# Antibody mutations at an acidic site on D-alanine--poly(phosphoribitol) ligase subunit 2

This site on D-alanine--poly(phosphoribitol) ligase subunit 2 from Actinomycetes mixes nonpolar side chains with hydroxyls and many carboxylates. An antibody has to cover the nonpolar surface while compensating any polar groups it strips of water. All structures and binding effects described here are computed, not measured.

Target: MSAAAVHDRVREFVLDSLLLGDADRMPADDDSLLESGVIDSTGILELIEFLEEAFGVHVADDETVPGNLDGINRVVAYVARKQS

Starting antibody Fv: VH: DVQLQESGPSLVKPSQTLSLTCSVTGDFGWFGDWSWIRKFPGNRLEYMGYVSDGGRTNYNPSLKSRISITRDTSKNQYYLDLNSVTTEDTATYYCANIIILYWGQGTLVTVSA VL: DIVLTQSPATLSVTPGNSVSLSCRASQSIGTKLHWYQQKSHESPRLLIKFASRLESGIPSRFSGSGSGTDFTLSINSVETEDFGMYFCQQFNSSPYTFGGGTKLEIK

In silico complex, binder last:
């Protein structure tokens, strides 16, 4: 799946599942999801399950780090690495 | 690959503060939300609360006036303080991480005069 | 608080038979429910995530279903190692809550 397609699906997840449709609170692609208040522990669980189901990747426990998951661009890059 | 281990006293007198430590070891990435959960005699489970890596806390309202959950990131430890305990606080206490869904072994704490 | 009501409280079964355990929420929680197994003197063991997703390493005889308020854990062809307590847990709203448990025991 292309990086652009992954990016679109990740942004859709953030808007629909984490923000419940509140587009005014959509973070920039490089913003921290944690520090912006967009995601909490339940949201991290939802994000991981989304990534595994949508992209067929396995998120290992030692891969659940801010560098992989705490930002839209970080998530997209992480998925790209897992799909290669 | 992640291990959580509770430590602290097994016996506490009424009106004292129950203090427990959770030590986290192993190959883990995210220090997300670090929780305490307890199991009463009779198998009832209660989620007590958590502390995040940034120090934010979320406590069960039933315990909010008595509970404090803190952490020391330099030691990979987090702590439970439960003030003014009674015999009703006798339970097995577990530390857990609710992101990676790991639980410690549990430690029985008895509150008795 | 969201109340989770598990039924039955005790379920007696002969090994080899299949069972279903119920968990009912006092309000809709979508699919934000986990199922745990706990044997005597052990920590809870995660079986099912998000109502229906089997945790890695859990035998395929376990399955979960449901959404909203009604949830079921199914065990196809119960084995002797399956006896113990089963709890549902919601993570839709704080405070997170657990069901009262179902004891699965040998008939």
């Amino acid at each position: 799946m292309s990086a652009a397609a992954v990016h679109d699906r990740v942004r859709e997840f953030v808007l629909d599942s984490l923000l419940l449709g509140d587009a005014d609170r959509m973070p920039a692609d490089d913003d921290s999801l944690l520090e912006s208040g967009v995601i909490d522990s339940t949201g991290i669980l939802e994000l991981i399950e989304f990534l595994e189901e949508a992209f067929g990747v396995h998120v290992a426990d030692d891969e659940t780090v801010p560098g992989n998951l705490d930002g839209i661009n970080r998530v997209v890059a992480y998925v790209a690495r897992k799909q290669s | 690959d992640v291990q959580l281990q509770e430590s602290g006293p097994s016996l506490v007198k009424p009106s004292q503060t129950l203090s427990l430590t959770c030590s986290v070891t192993g190959d883990f990435g995210w220090f997300g939300d670090w929780s305490w959960i307890r199991k009463f005699p009779g198998n009832r489970l209660e989620y007590m609360g958590y502390v995040s890596d940034g120090g934010r806390t979320n406590y069960n309202p039933s315990l909010k006036s008595r509970i404090s959950i803190t952490r020391d990131t330099s030691k990979n430890q987090y702590y439970l303080d439960l003030n003014s305990v009674t015999t009703e606080d006798t339970a097995t206490y577990y530390c857990a991480n609710i992101i990676i869904l790991y639980w410690g072994q549990g430690t029985l704490v008895t509150v008795s005069a | 608080d969201i109340v989770l009501t598990q039924s039955p409280a005790t379920l007696s079964v002969t090994p080899g038979n299949s069972v279903s355990l119920s968990c009912r929420a006092s309000q809709s929680i979508g699919t934000k429910l986990h199922w745990y197994q706990q044997k005597s003197h052990e920590s809870p063991r995660l079986l099912i995530k998000f109502a229906s997703r089997l945790e890695s390493g859990i035998p395929s005889r376990f399955s979960g279903s449901g959404s909203g308020t009604d949830f079921t854990l199914s065990i196809n062809s119960v084995e002797t190692e399956d006896f113990g307590m089963y709890f549902c847990q919601q993570f839709n709203s704080s405070p997170y809550t657990f069901g009262g448990g179902t004891k699965l025991e040998i008939k």

Numbering is sequential along each chain, and antibody residues are marked heavy or light. Each mutant is built on and compared with the baseline, the best design so far.

1. Introducing heavy Y102F + light K49S is predicted to lower binding. In the baseline, heavy Y102 hydrogen-bonds to target D61 and light K49 forms a salt bridge with target E49. The mutant cannot be placed reliably, but losing either carboxylate partner could explain the decline.

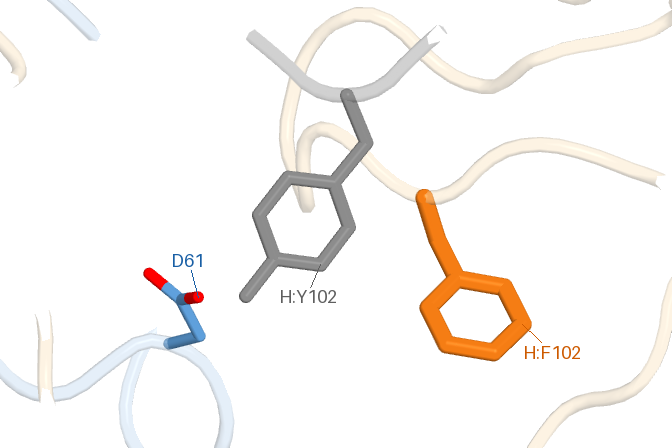
Heavy Y102F beside target D61, with the old side chain gray, the new one orange and the target blue. The close-ups each come from a single predicted structure, whose polar contacts are dashed; the description keeps to bonds found in a majority of the models.

2. For heavy Y102K + light R53N, predicted affinity holds about steady, and the baseline stays. Heavy K102 replaces the hydrogen bond to target D61 with a salt bridge, while light N53 trades salt bridges to target E49 and E53 for hydrogen bonds. Each carboxylate keeps a partner, which may explain the tolerance.

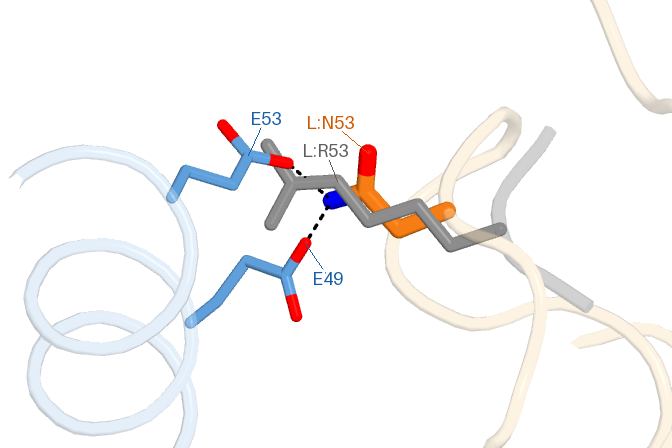
Light R53N with target E49 and E53.

3. It would seem that light F50Y + light F91R leaves modelled affinity lower. Light F50 originally rests against target L45, E46 and E49, and light F91 against target T42. No dependable binding geometry emerges for the mutant, so a penalty for burying more polar groups is only a possibility.

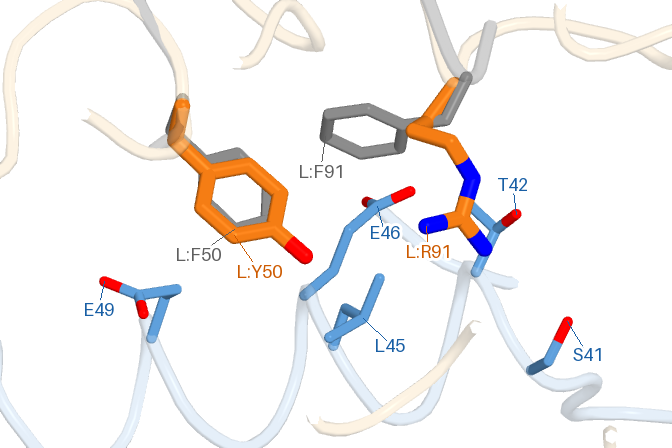
Light F50Y + light F91R, overlaid on the earlier pose, with target T42, L45, E46 and E49.

4. With light K32Y + light F91L, computed binding goes down. The mutations remove the charge that pairs with target E46 and the ring that meets target T42. Either loss may matter, although the mutant's own contacts are uncertain.

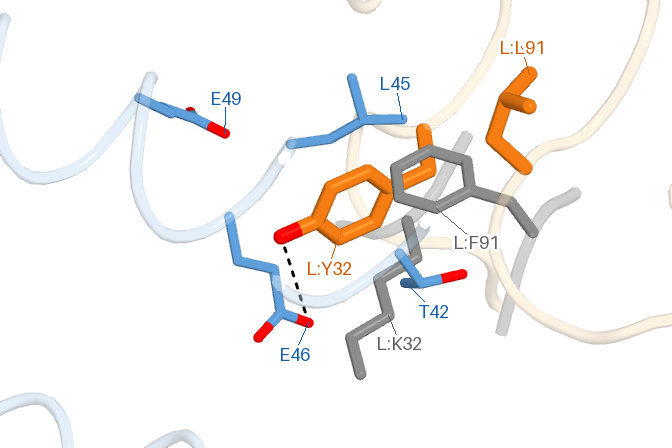
Light K32Y + light F91L with target T42, L45, E46 and E49.

5. Heavy D27A + heavy G29Y renders predicted binding neither appreciably stronger nor weaker, and is not kept. Heavy A27 removes a negative charge near target D62, while heavy Y29 loses the glycine's marginal contact with target D61, T64 and V65. Neither new residue engages the target consistently, and relieving the repulsion brings no evident benefit.

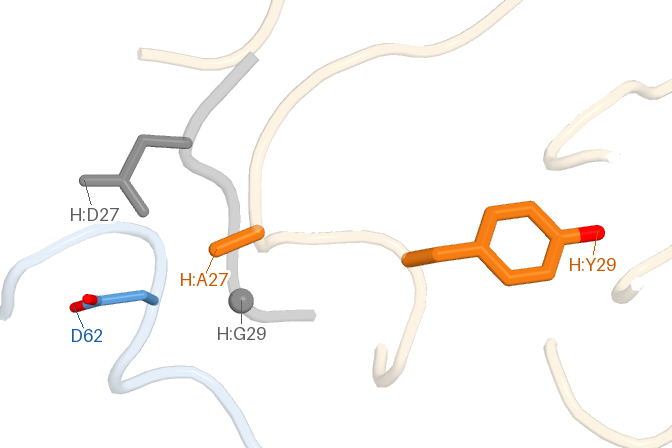
Heavy D27A + heavy G29Y near target D62, with the old antibody overlaid on the new pose.

6. Introducing heavy W30V + heavy G54Y raises predicted binding and sets a new baseline. Heavy W30 lies against target L34, T64, V65 and P66, whereas valine only grazes this region. Heavy position 54, previously unengaged, now packs against target L34 and E35 and hydrogen-bonds to D70.

Elsewhere, heavy F31 gains a backbone-to-backbone hydrogen bond with target T64, heavy I100 meets the same threonine, and heavy R56 bonds to the target E35 backbone. Light R53 loses its salt bridge to target E49. The smaller valine may let its loop settle while the tyrosine adds an anchor, but their contributions cannot be separated.

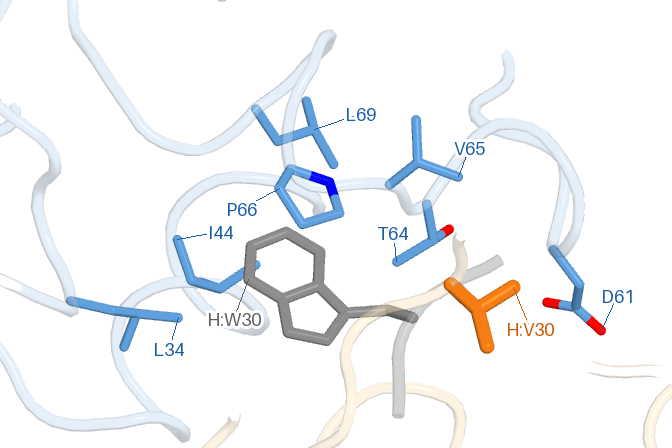
Heavy W30V with target L34, T64, V65 and P66.

7. For heavy V30L + heavy F31P, predicted affinity declines sharply. Heavy F31 sits among target L34, I44, T64, V65, P66, L69 and D70, of which proline reaches only L34 and P66. Heavy L30 packs more fully than valine and takes over the backbone bond to target T64, but the hydrogen bonds from heavy Y54 to target D70 and heavy Y102 to target D61 disappear. Proline, rigid and lacking an amide hydrogen, may distort the loop.

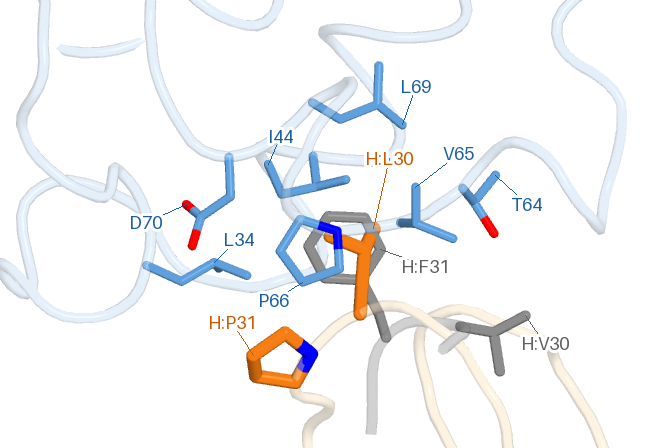
Heavy V30L + heavy F31P with target L34, I44, T64 and P66.

8. Heavy D33I + light K32Y appears to leave computed affinity far lower. The new side chains cannot reproduce the heavy D33 hydrogen bond to target S41 or the light K32 salt bridge to target E46, and the mutant's placement is unresolved. Light K32Y also features in mutant 4, but neither case isolates it.

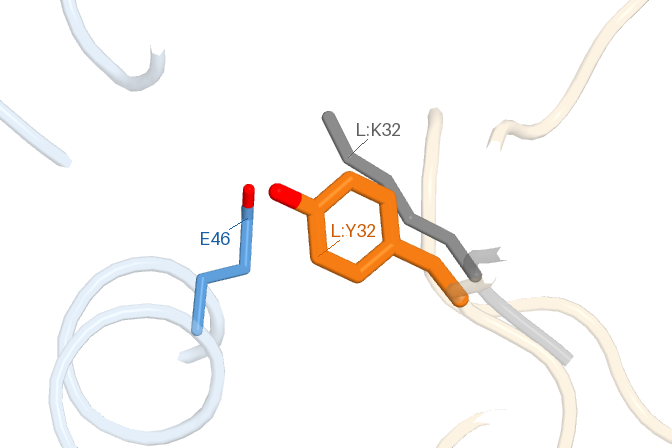
Light K32Y, overlaid on the earlier pose, with target E46.

9. With heavy R56V + light Y96F, predicted binding stays roughly level, and the baseline is unchanged. Heavy V56 gives up the hydrogen bond to the target E35 backbone, while light F96 preserves packing against target T42. That bond and the tyrosine hydroxyl both seem dispensable here.

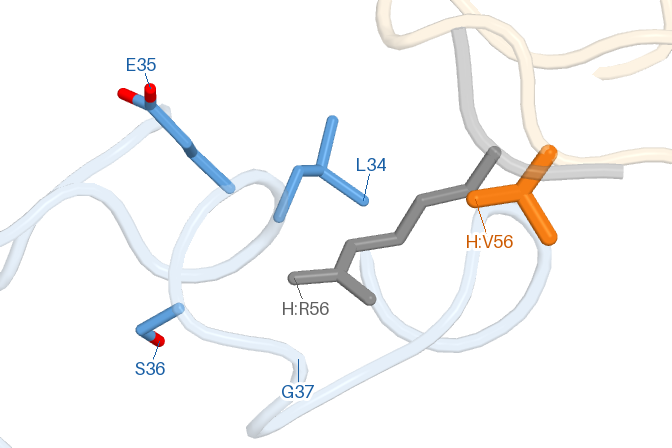
Heavy R56V with target L34, E35, S36 and G37.

10. Heavy D33A + heavy S52N renders the antibody a much stronger predicted binder and becomes the baseline. The hydrogen bond to target S41 passes from heavy D33 to heavy N52, where serine had made only slight contact. Heavy A33 merely brushes S41. Heavy Y50 gains packing and a hydrogen bond with target D40, and heavy Y54 bonds to target S32. The pair plausibly satisfies the S41 hydroxyl without bringing a carboxylate against an acidic surface.

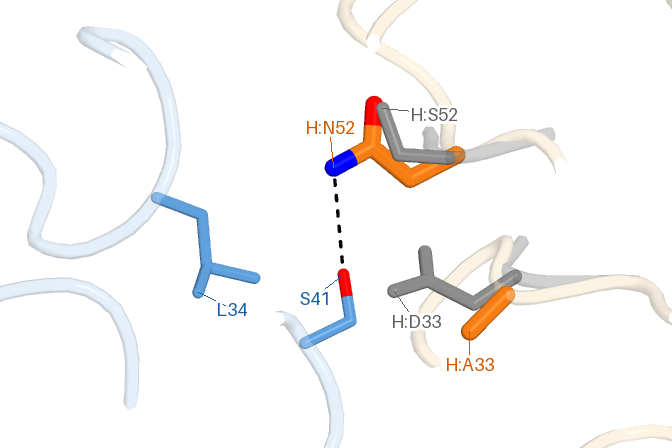
Heavy D33A + heavy S52N with target L34 and S41.

11. Introducing heavy F31L + light S94L is expected to lower binding. Heavy L31 keeps the backbone bond to target T64 but no longer reaches L69 or D70. Light position 94, previously free, just skims target D40. Heavy Y50 loses its hold on D40 and heavy N52 its bond to target S41, so the cost may lie in this disturbed polar network.

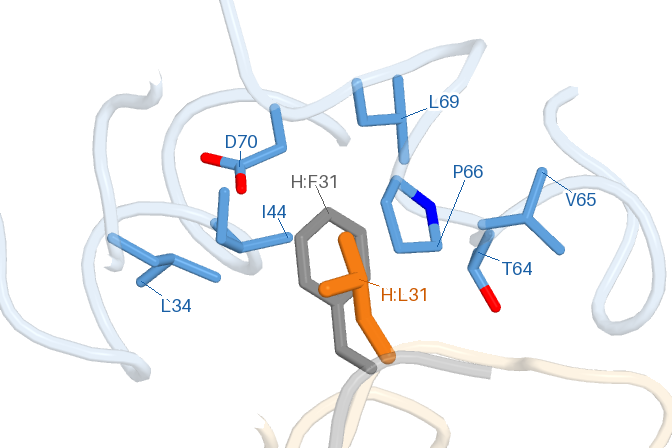
Heavy F31L with target L34, I44, T64, L69 and D70.

12. For heavy A33I + heavy Y54H, modelled affinity declines steeply. Heavy I33 packs more closely against target S41, while heavy Y50 loses its bonds to target D40 and the S41 backbone. Heavy H54 retains contact with target E35 but not S32, L34 or D70. Crowding by isoleucine and the shorter reach of histidine may both contribute, despite added packing at target T42 and D61.

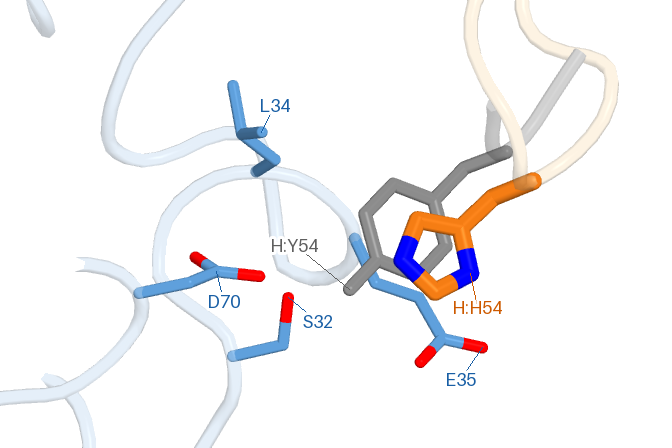
Heavy Y54H with target S32, L34, E35 and D70.

13. It would seem that light N92K + light Y96L leaves predicted affinity higher, making this the baseline. Light position 92 has no stable contact before or after. Light Y96, by now hydrogen-bonded to target D40 and T42, gives way to a leucine that hardly meets T42. Light K32 switches its salt bridge from target E46 to E49, and light F50 exchanges target E46 for I48. This shift or the added positive charge may help, as direct contacts do not explain the gain.

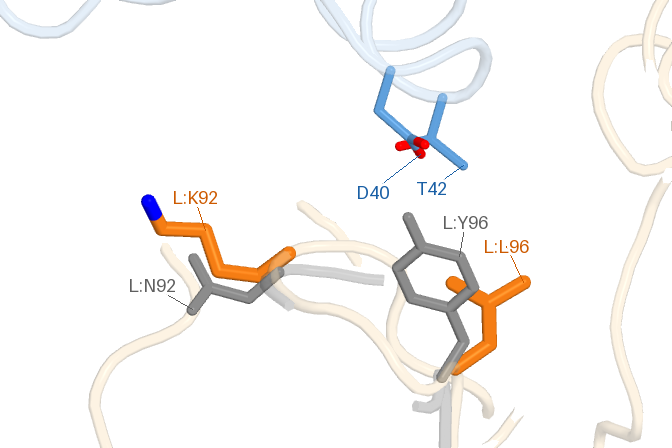
Light N92K + light Y96L with target D40 and T42.

14. With heavy Y54R + heavy R56Y, computed binding goes down. Heavy R54 forms a salt bridge with target E35 but forfeits the packing against L34 and the bonds to S32 and D70. Heavy Y56 loses the arginine's contacts along target E35, S36 and G37. The new charge pair apparently cannot replace them.

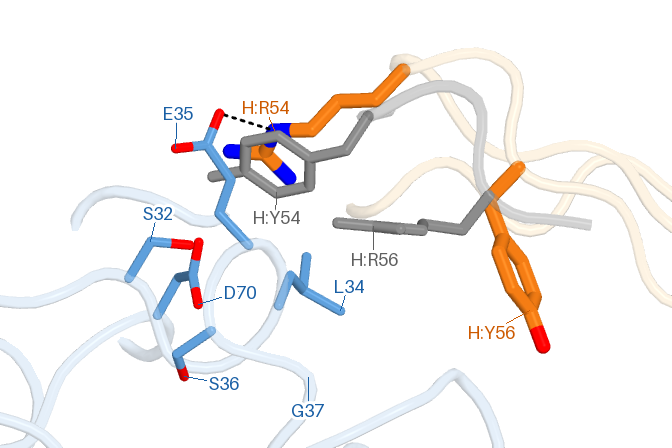
Heavy Y54R + heavy R56Y with target S32, L34, E35, S36 and D70.

15. Heavy F31I + heavy I98F renders predicted binding about as strong as before, and is not kept. Heavy I31 holds the backbone bond to target T64 but loses L34, L69 and D70. Heavy F98, like the isoleucine, only grazes target L45. Heavy I100 gains contact with target D61, and heavy I99 loses target S41. Unless other changes compensate, heavy position 31 seems not to require a ring.

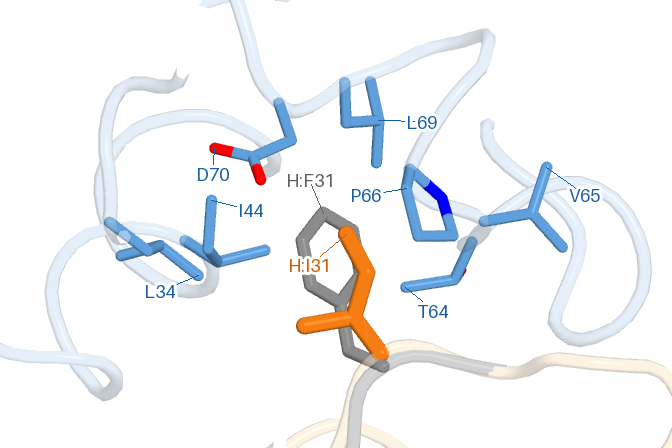
Heavy F31I with target L34, I44, T64, L69 and D70.

The best design overall is mutant 13, predicted to bind far better than the starting antibody, with a confidently modelled interface. It carries heavy W30V + D33A + S52N + G54Y and light N92K + Y96L.

Final antibody Fv: VH: DVQLQESGPSLVKPSQTLSLTCSVTGDFGVFGAWSWIRKFPGNRLEYMGYVNDYGRTNYNPSLKSRISITRDTSKNQYYLDLNSVTTEDTATYYCANIIILYWGQGTLVTVSA VL: DIVLTQSPATLSVTPGNSVSLSCRASQSIGTKLHWYQQKSHESPRLLIKFASRLESGIPSRFSGSGSGTDFTLSINSVETEDFGMYFCQQFKSSPLTFGGGTKLEIK

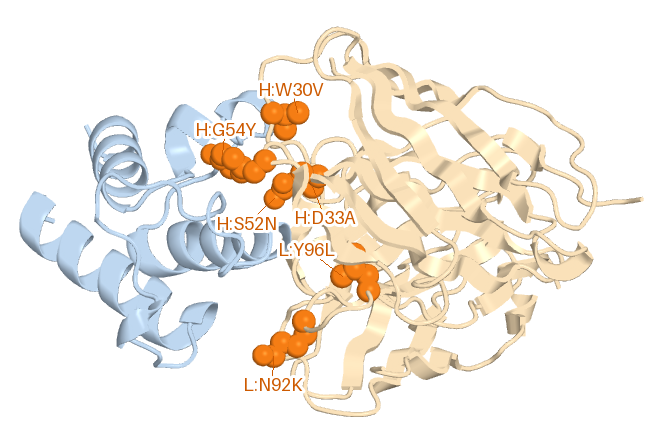
The final complex, with the target pale blue, the antibody pale orange and side chains that differ from the start as orange spheres.

The predictions favor a nonpolar anchor surrounded by hydrogen-bonding and cationic groups, although paired mutations make individual assignments tentative. Heavy position 31 suits phenylalanine, or possibly isoleucine, against target I44, V65 and P66, with a backbone bond to T64. Heavy Y54 spans target S32, L34 and D70, while heavy Y50 and N52 serve target D40 and S41 alongside a small, neutral residue at heavy 33. Heavy I99 and light F50 and F91 cover the helical patch of target I44, L45 and I48. The target's carboxylates favor polar or positive partners at heavy 102 and light 32 and 53.

Changes to avoid are those accompanying weaker predicted binding, chiefly proline or leucine at heavy 31, isoleucine at heavy 33, histidine or arginine at heavy 54, tyrosine at light 32, and loss of the ring at light 91.